Scientist: An aspartate stands out at this site on the YwqK family antitoxin of Hahella sp. KA22, pairing with an arginine of our nanobody.

The target is MRKGSAMSQIDESLLEFNDDDLLVFEGKPYTGETFLNYAGGNIKRAMSYDNGLPSGCCKEWYESGQLKREWLAVRSQGASEEKQYYENGVTLSIRLTEHNIETSYEKYNESGELVEQRKLEANSPMAKVLERMRNVHA

The starting nanobody is QVQLQESGGGLVQPGGSLRLSCAASGSSSRYFDMGWYRQAPGKQRELVAAIISGGYIVYADSVKGRFTISRDNAKNTVYLQMNSLKPEDTAVYYCTAKGRIDGRDYWGQGTQVTVSS

Here is the predicted structure of the unmutated complex.
């Protein structure tokens, strides 16, 4: 548990969503961090929120304590990055998104070799929607 | 925690119609981008239709004008109305959801659609 921060850390189970789809604590949109533990007590997930929406660095761990997943949660139109790891610490995947639309994805085997790659195609239906979203929110 | 259950698949003749349903449990569908993908034997999984953030609707070019995606938030259900079916539409159809909060992808078990005379 973090000390000295101006933001508090709260057990994820204490939070609920309101009618506007904002995460609230004690009737107010929550700003701060949350945690969730495995039954054995080791940390499973840590999230950051700004006024009820995920915003900032978020992480998940294997029960062993090894990092499993980290991602940047974005409230705005900006790009977001997600990395996943095998339990031995080797990178499993890297995904980029914009407006929750995947723009690229790379997957690696446990030897670190690239084994799958996707990139959003310029003429695809999803790419056309992404361009519209960029123009509306630009 | 989120579970997706598809229904409505089956065997149909060319030119026929089917309606697929996917009910989400464990959370409100308002928190998800939802859609349908399909995979035919020996082919890569491909997008069919999706309802994403901001209310945008996406269709694959091959189904545009024939398929309609819709959502009933009160029932946590997304639908795919498939008209004018062709043998090329034969595939396993998967319901998908992507969490707006956790960014996680959720997938149903799939439902078989077979278009054959």

Colleague: That is target Asp21, salt-bridged to Arg30 in the binder's CDR1, numbering sequentially along each chain. CDR2 lies against a target helix, while CDR3 reaches target Phe17, Arg69 and Asn100. Every structure and effect here is computed by prediction rather than measured.

Scientist: The first round is Y59L in CDR2 with K98Y in CDR3. Is predicted binding better or worse?

Colleague: Far worse, so the starting design stays. Binder Tyr59 grazes target Pro125, and binder Lys98 rests on target Asn100. The variant has no reliable placement, so its contacts offer no explanation.

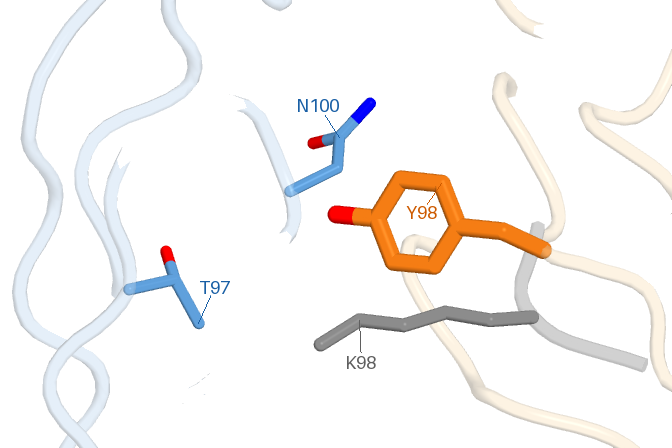
K98Y near target Thr97 and Asn100, with the old side chain gray, the new orange and target residues blue. These views use one predicted model apiece and draw its polar contacts as dashes; the text follows the consensus of the predictions, so the two can differ.

Scientist: Take F32N in CDR1 with V58A in CDR2. True or false: modelled recognition suffers?

Colleague: False; predicted recognition improves, making this the current lead. Binder Asn32 brushes target Asn100, where Phe32 had no stable contact. Binder Ala58 keeps target Pro125 but gives up Met126 and Val129. Elsewhere, binder Leu47 gains target Pro125, and binder Arg104 forms a salt bridge with target Glu60. Smaller side chains may let the nanobody settle differently, though neither mutation is isolated.

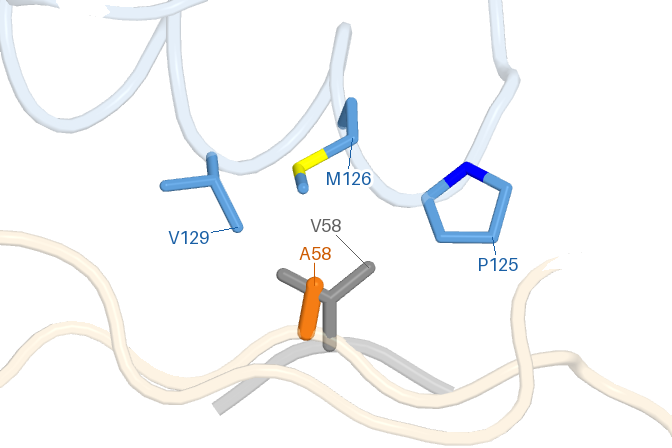
V58A beside target Pro125, Met126 and Val129.

Scientist: How do Y56F and I57E in CDR2, with I101V in CDR3, affect expected affinity?

Colleague: It is predicted to decrease. Binder Phe56 keeps tyrosine's contacts with target Val129, Arg132 and Met133 and adds Val136, but binder Glu57 loses isoleucine's backbone hydrogen bond to that arginine. Shortening binder Ile101 keeps target Phe17 but loses Leu23. Either loss could matter.

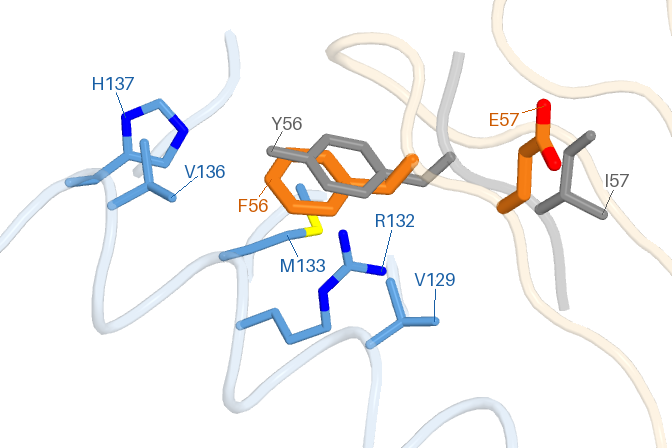
Y56F and I57E beside target Val129, Arg132, Met133 and Val136.

Scientist: Would K98T with R100H, both in CDR3, be predicted to mature affinity?

Colleague: No, computed affinity erodes. Binder Thr98 loses lysine's light touch on target Asn100. Binder Arg100 lies against target Phe17 and hydrogen-bonds to the Asp21 backbone, whereas histidine meets target Leu53 instead. The shorter side chains may lack the reach.

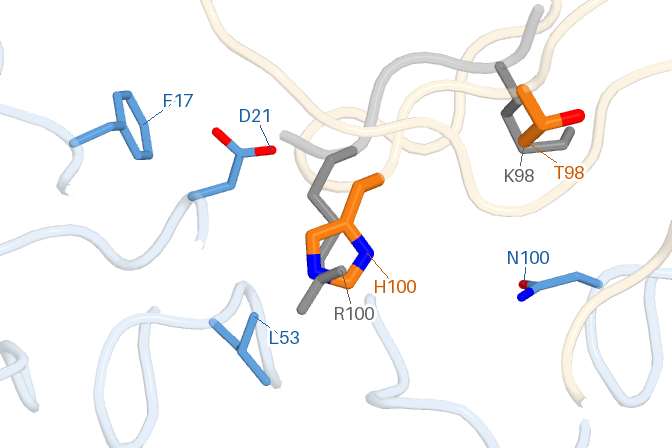
R100H and K98T with target Phe17, Asp21, Leu53 and Asn100.

Scientist: With R100K and I101A in CDR3, is the variant expected to bind less well than the current lead?

Colleague: Yes, far less well in the prediction, with no dependable pose. Alanine probably cannot cover target Phe17 and Leu23 as binder Ile101 does, and lysine keeps the charge of binder Arg100 without its flat, hydrogen-bonding tip.

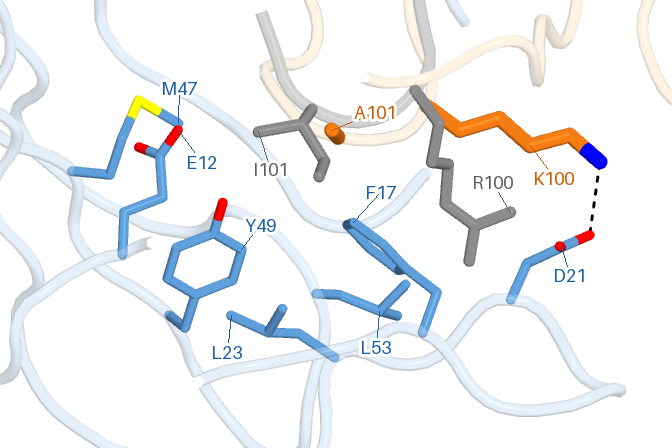
R100K and I101A near target Phe17, Asp21 and Leu23.

Scientist: I'm weighing an order for A50V, Y56I and I57E, all in CDR2. Better or worse?

Colleague: Far worse; predicted binding drops sharply. In the current lead, these positions respectively graze target Met126, cover the helix around Val129, and hydrogen-bond to Arg132. None keeps a stable contact, and binder Leu47 leaves target Pro125, suggesting that this face disengages from the helix.

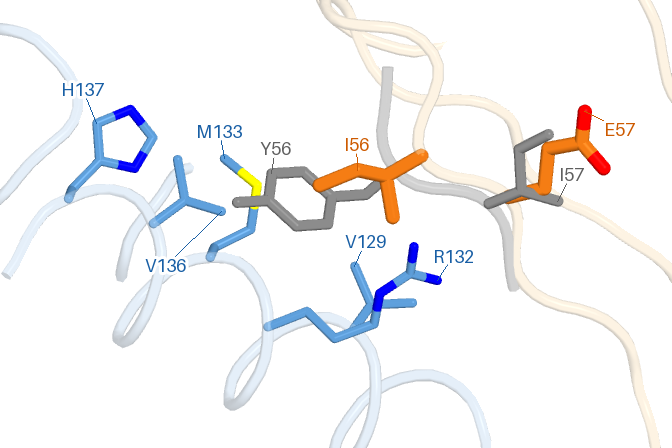
Y56I and I57E with target Val129, Arg132 and Met133.

Scientist: True or false: D102W with G103D, in CDR3, impairs modelled recognition?

Colleague: True, the predicted loss is large. Binder Asp102 makes a backbone hydrogen bond to target Arg69, while tryptophan sits on target Phe17 instead. Binder position 103 trades a faint contact with target Arg69 for one with Asn100. Binder Arg30 and Arg100 both lose target Phe17, so the bulky ring may be displacing them.

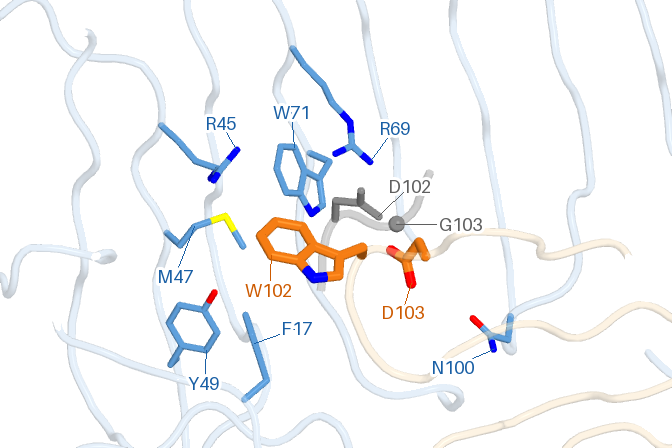
D102W and G103D among target Phe17, Arg69, Trp71 and Asn100.

Scientist: Evaluate D33H in CDR1 together with I101V.

Colleague: Predicted affinity decreases. Binder position 33 only skims target Asn100 either way. Valine again loses target Leu23, and binder Arg100 lets go of target Phe17 and Asp21. Isoleucine's extra carbon may help seat the loop, although histidine could share the blame.

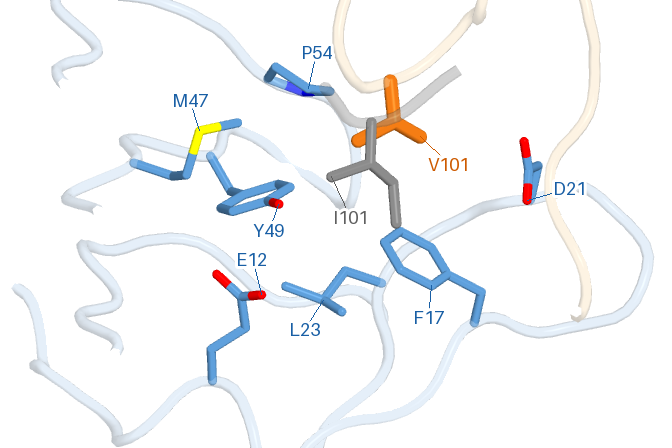
I101V near target Phe17, Asp21 and Leu23.

Scientist: Do A50G and Y56N in CDR2 count as affinity-maturing in the predictions?

Colleague: No, expected affinity falls. Glycine loses alanine's slight contact with target Met126. Binder Asn56 keeps target Val129 and hydrogen-bonds to Arg132, but no longer covers Met133. A polar bond may be poor compensation for an aromatic ring's broad surface.

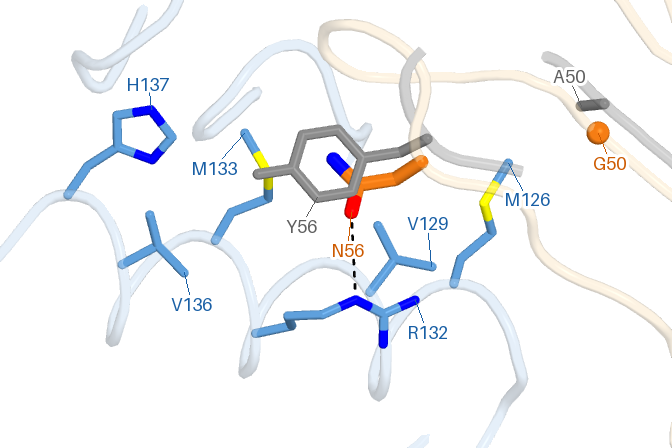
Y56N and A50G beside target Met126, Val129, Arg132 and Met133.

Scientist: Do A50Q and I52M in CDR2, with D102N in CDR3, weaken predicted binding?

Colleague: Yes, it is predicted to be far weaker. Binder Ala50 and Ile52 adjoin target Met126, and binder Asp102 bonds through its backbone to target Arg69. Longer side chains might crowd the helix, but the variant's placement is too uncertain to tell.

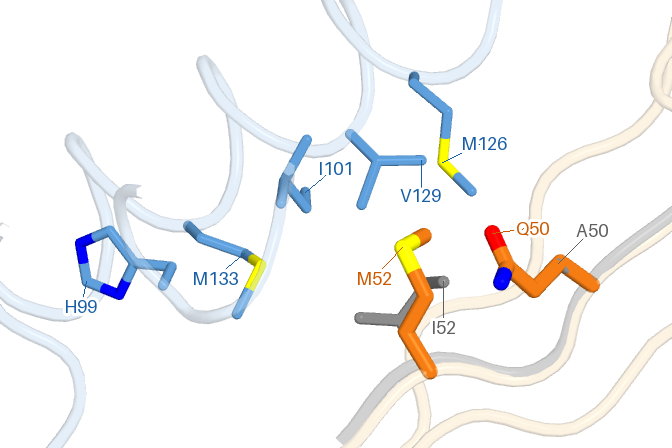
I52M and A50Q laid onto the earlier design's pose, near target Ile101, Met126 and Val129.

Scientist: Suppose I order S53A in CDR2 with I101V and D105N in CDR3. Better or worse?

Colleague: Modelled binding is far worse. Beyond trimming binder Ile101 again, this alters binder Ser53, which skims target Gln77, Asn100 and Met133, and binder Asp105, which grazes target Arg95. No trustworthy pose emerges to explain so large a drop.

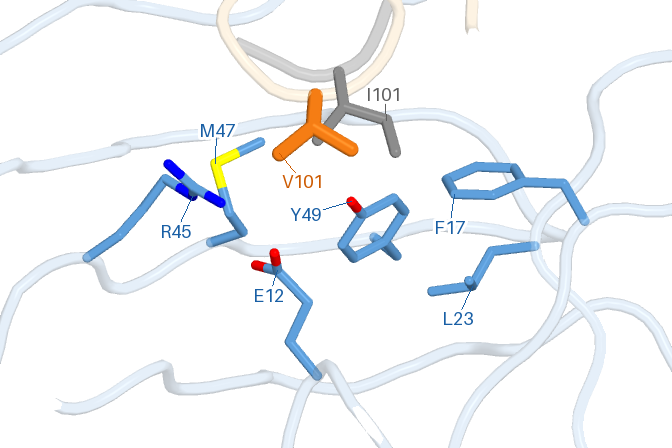
I101V with target Phe17, Leu23, Met47 and Tyr49.

Scientist: True or false: I52F in CDR2, with R100M and R104Y in CDR3, impairs predicted recognition?

Colleague: False; computed recognition stays about level, and the current lead stands. Binder Phe52 extends isoleucine's contact with target Met126 to target Ile101, Val129 and Met133. Binder Met100 keeps target Phe17 but loses the hydrogen bond to Asp21. Binder Tyr104 sheds arginine's like-charge encounters, but trades the salt bridge to target Glu60 for a hydrogen bond. Gains and losses may cancel.

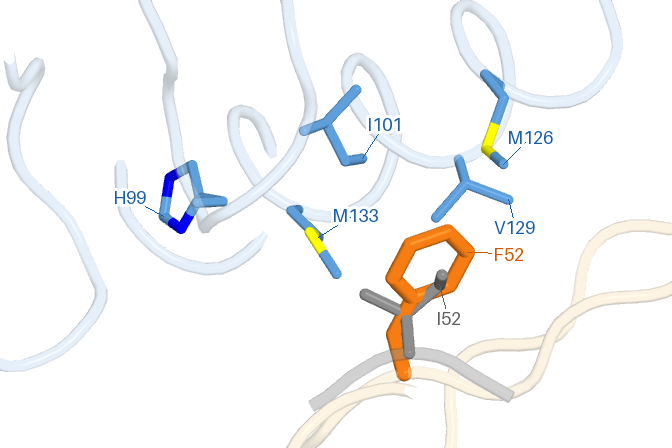
I52F among target Ile101, Met126, Val129 and Met133.

Scientist: What is the effect of S53Y with Y59H in CDR2?

Colleague: Nothing discernible in predicted affinity, so neither is kept. Binder Tyr53 replaces serine's glancing contacts by leaning on target Ser76, and binder His59 grazes target Pro125 as tyrosine does. Both positions seem peripheral.

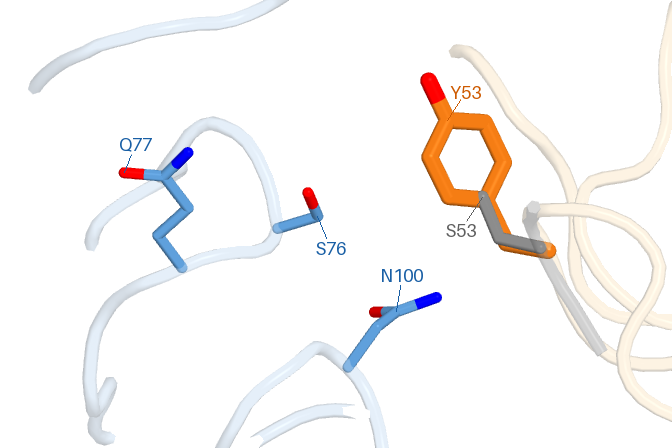
S53Y near target Ser76, Gln77 and Asn100.

Scientist: Would S28L in CDR1, I52F in CDR2 and G103Q in CDR3 mature modelled affinity?

Colleague: Yes, predicted affinity rises, and all three join the current lead. Binder Phe52 again spreads across the hydrophobic patch around target Met126. Where binder Gly103 only brushes target Arg69, glutamine makes a backbone hydrogen bond to it, hydrogen-bonds to target Trp71 and meets Pro54. Binder Leu28 adds a faint touch on target Glu12. Broader packing and new bonds plausibly help, but the credit cannot be divided.

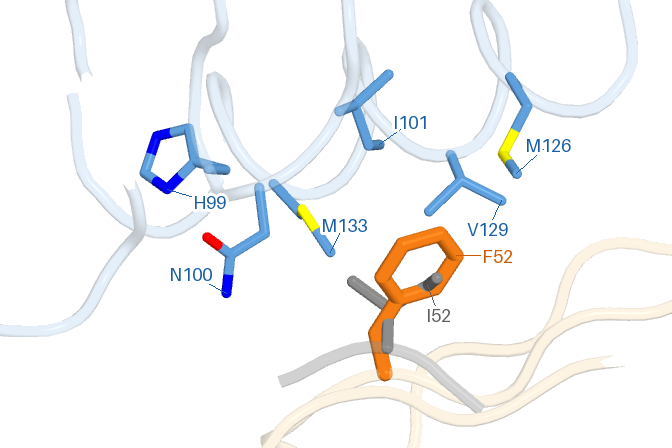
I52F beside target Ile101, Met126, Val129 and Met133.

Scientist: True or false: Y31F in CDR1 with G99S in CDR3 impairs expected recognition?

Colleague: True, it is predicted to suffer. Neither position holds a stable target contact before or after. Binder Arg30 loses its packing against target Asp21, and binder Ile101 loses target Leu23, so the effect may be indirect, through loop shape.

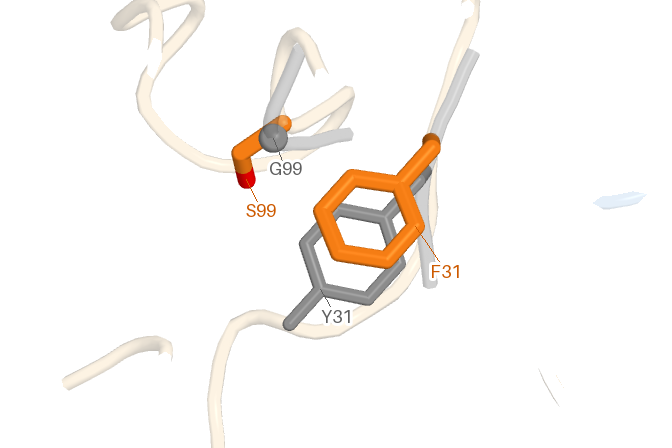
Y31F and G99S, with no target residue close enough to draw.

Scientist: If I order Y56I in CDR2 with R104D in CDR3, should I expect better or worse?

Colleague: Worse; computed binding drops. Binder Ile56 keeps target Val129 and Met133 but loses tyrosine's contact with Arg132. Binder position 104 stays against target Arg69, exchanging one like-charge neighbour, target Lys68, for another, Glu82. Reversing the charge may simply relocate the repulsion.

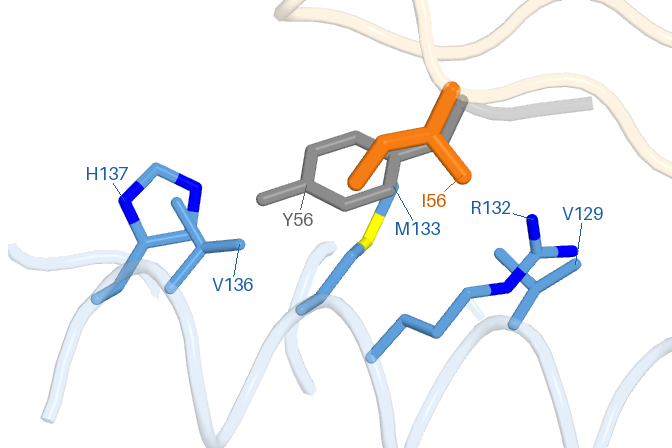
Y56I beside target Val129, Arg132 and Met133.

Scientist: With D33N in CDR1 and K98Q in CDR3, is the variant predicted to bind less well?

Colleague: No, it is predicted to bind better, and both are kept. Binder Gln98 hydrogen-bonds to the backbone of target Asn100, a residue lysine only rests against, while binder Asn33 gives up aspartate's hydrogen bond there. Binder Asn32 now presses on that asparagine, and binder Ser27 and Ser29 gain hydrogen bonds to target Asp21. Neutral amides may suit this uncharged spot, though the round tests them only together.

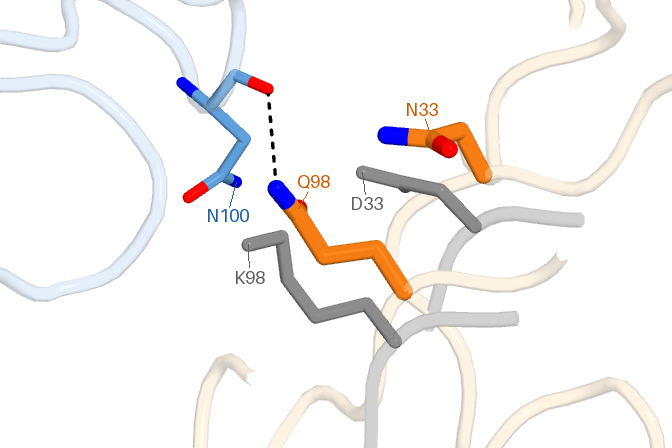
K98Q and D33N around target Asn100.

Scientist: Which design is best overall?

Colleague: That one, carrying S28L, F32N, D33N, I52F, V58A, K98Q and G103Q. It is predicted to bind far better than the start, with a confidently modelled interface.

Its sequence is QVQLQESGGGLVQPGGSLRLSCAASGSLSRYNNMGWYRQAPGKQRELVAAIFSGGYIAYADSVKGRFTISRDNAKNTVYLQMNSLKPEDTAVYYCTAQGRIDQRDYWGQGTQVTVSS

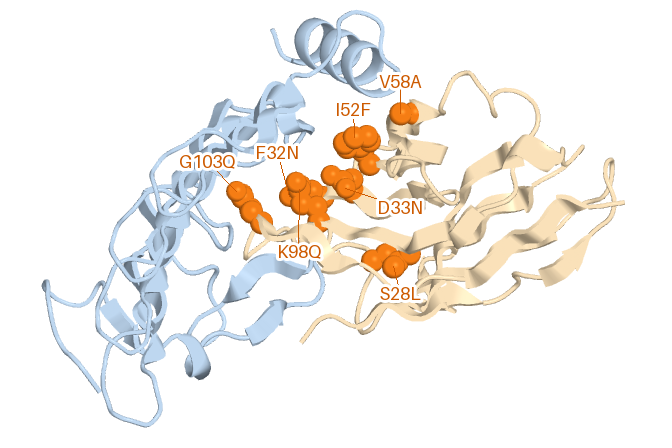
The whole final complex, target pale blue and binder pale orange, with side chains that differ from the start as orange spheres.

Scientist: So what does this target want from a binder?

Colleague: The predictions favor aromatic rings at binder positions 52 and 56, covering the target helix from Met126 to Met133, with a small Ala58 alongside. In CDR3, they favor Ile101 against target Leu23 and Pro54, backbone hydrogen bonds from binder Asp102 and Gln103 to target Arg69, and salt bridges from binder Arg104 and Asp105 to target Glu60 and Arg95. Target Asp21 takes hydrogen-bond donors and positive charge from binder Ser27, Ser29, Arg30 and Arg100, while target Asn100 takes the neutral amides of binder Asn32 and Gln98.

On the binder, the predictions disfavor shortening Ile101, replacing Tyr56, putting glutamate at 57 or adding bulk at 102. Every round combines mutations, so each preference for a single position remains an inference.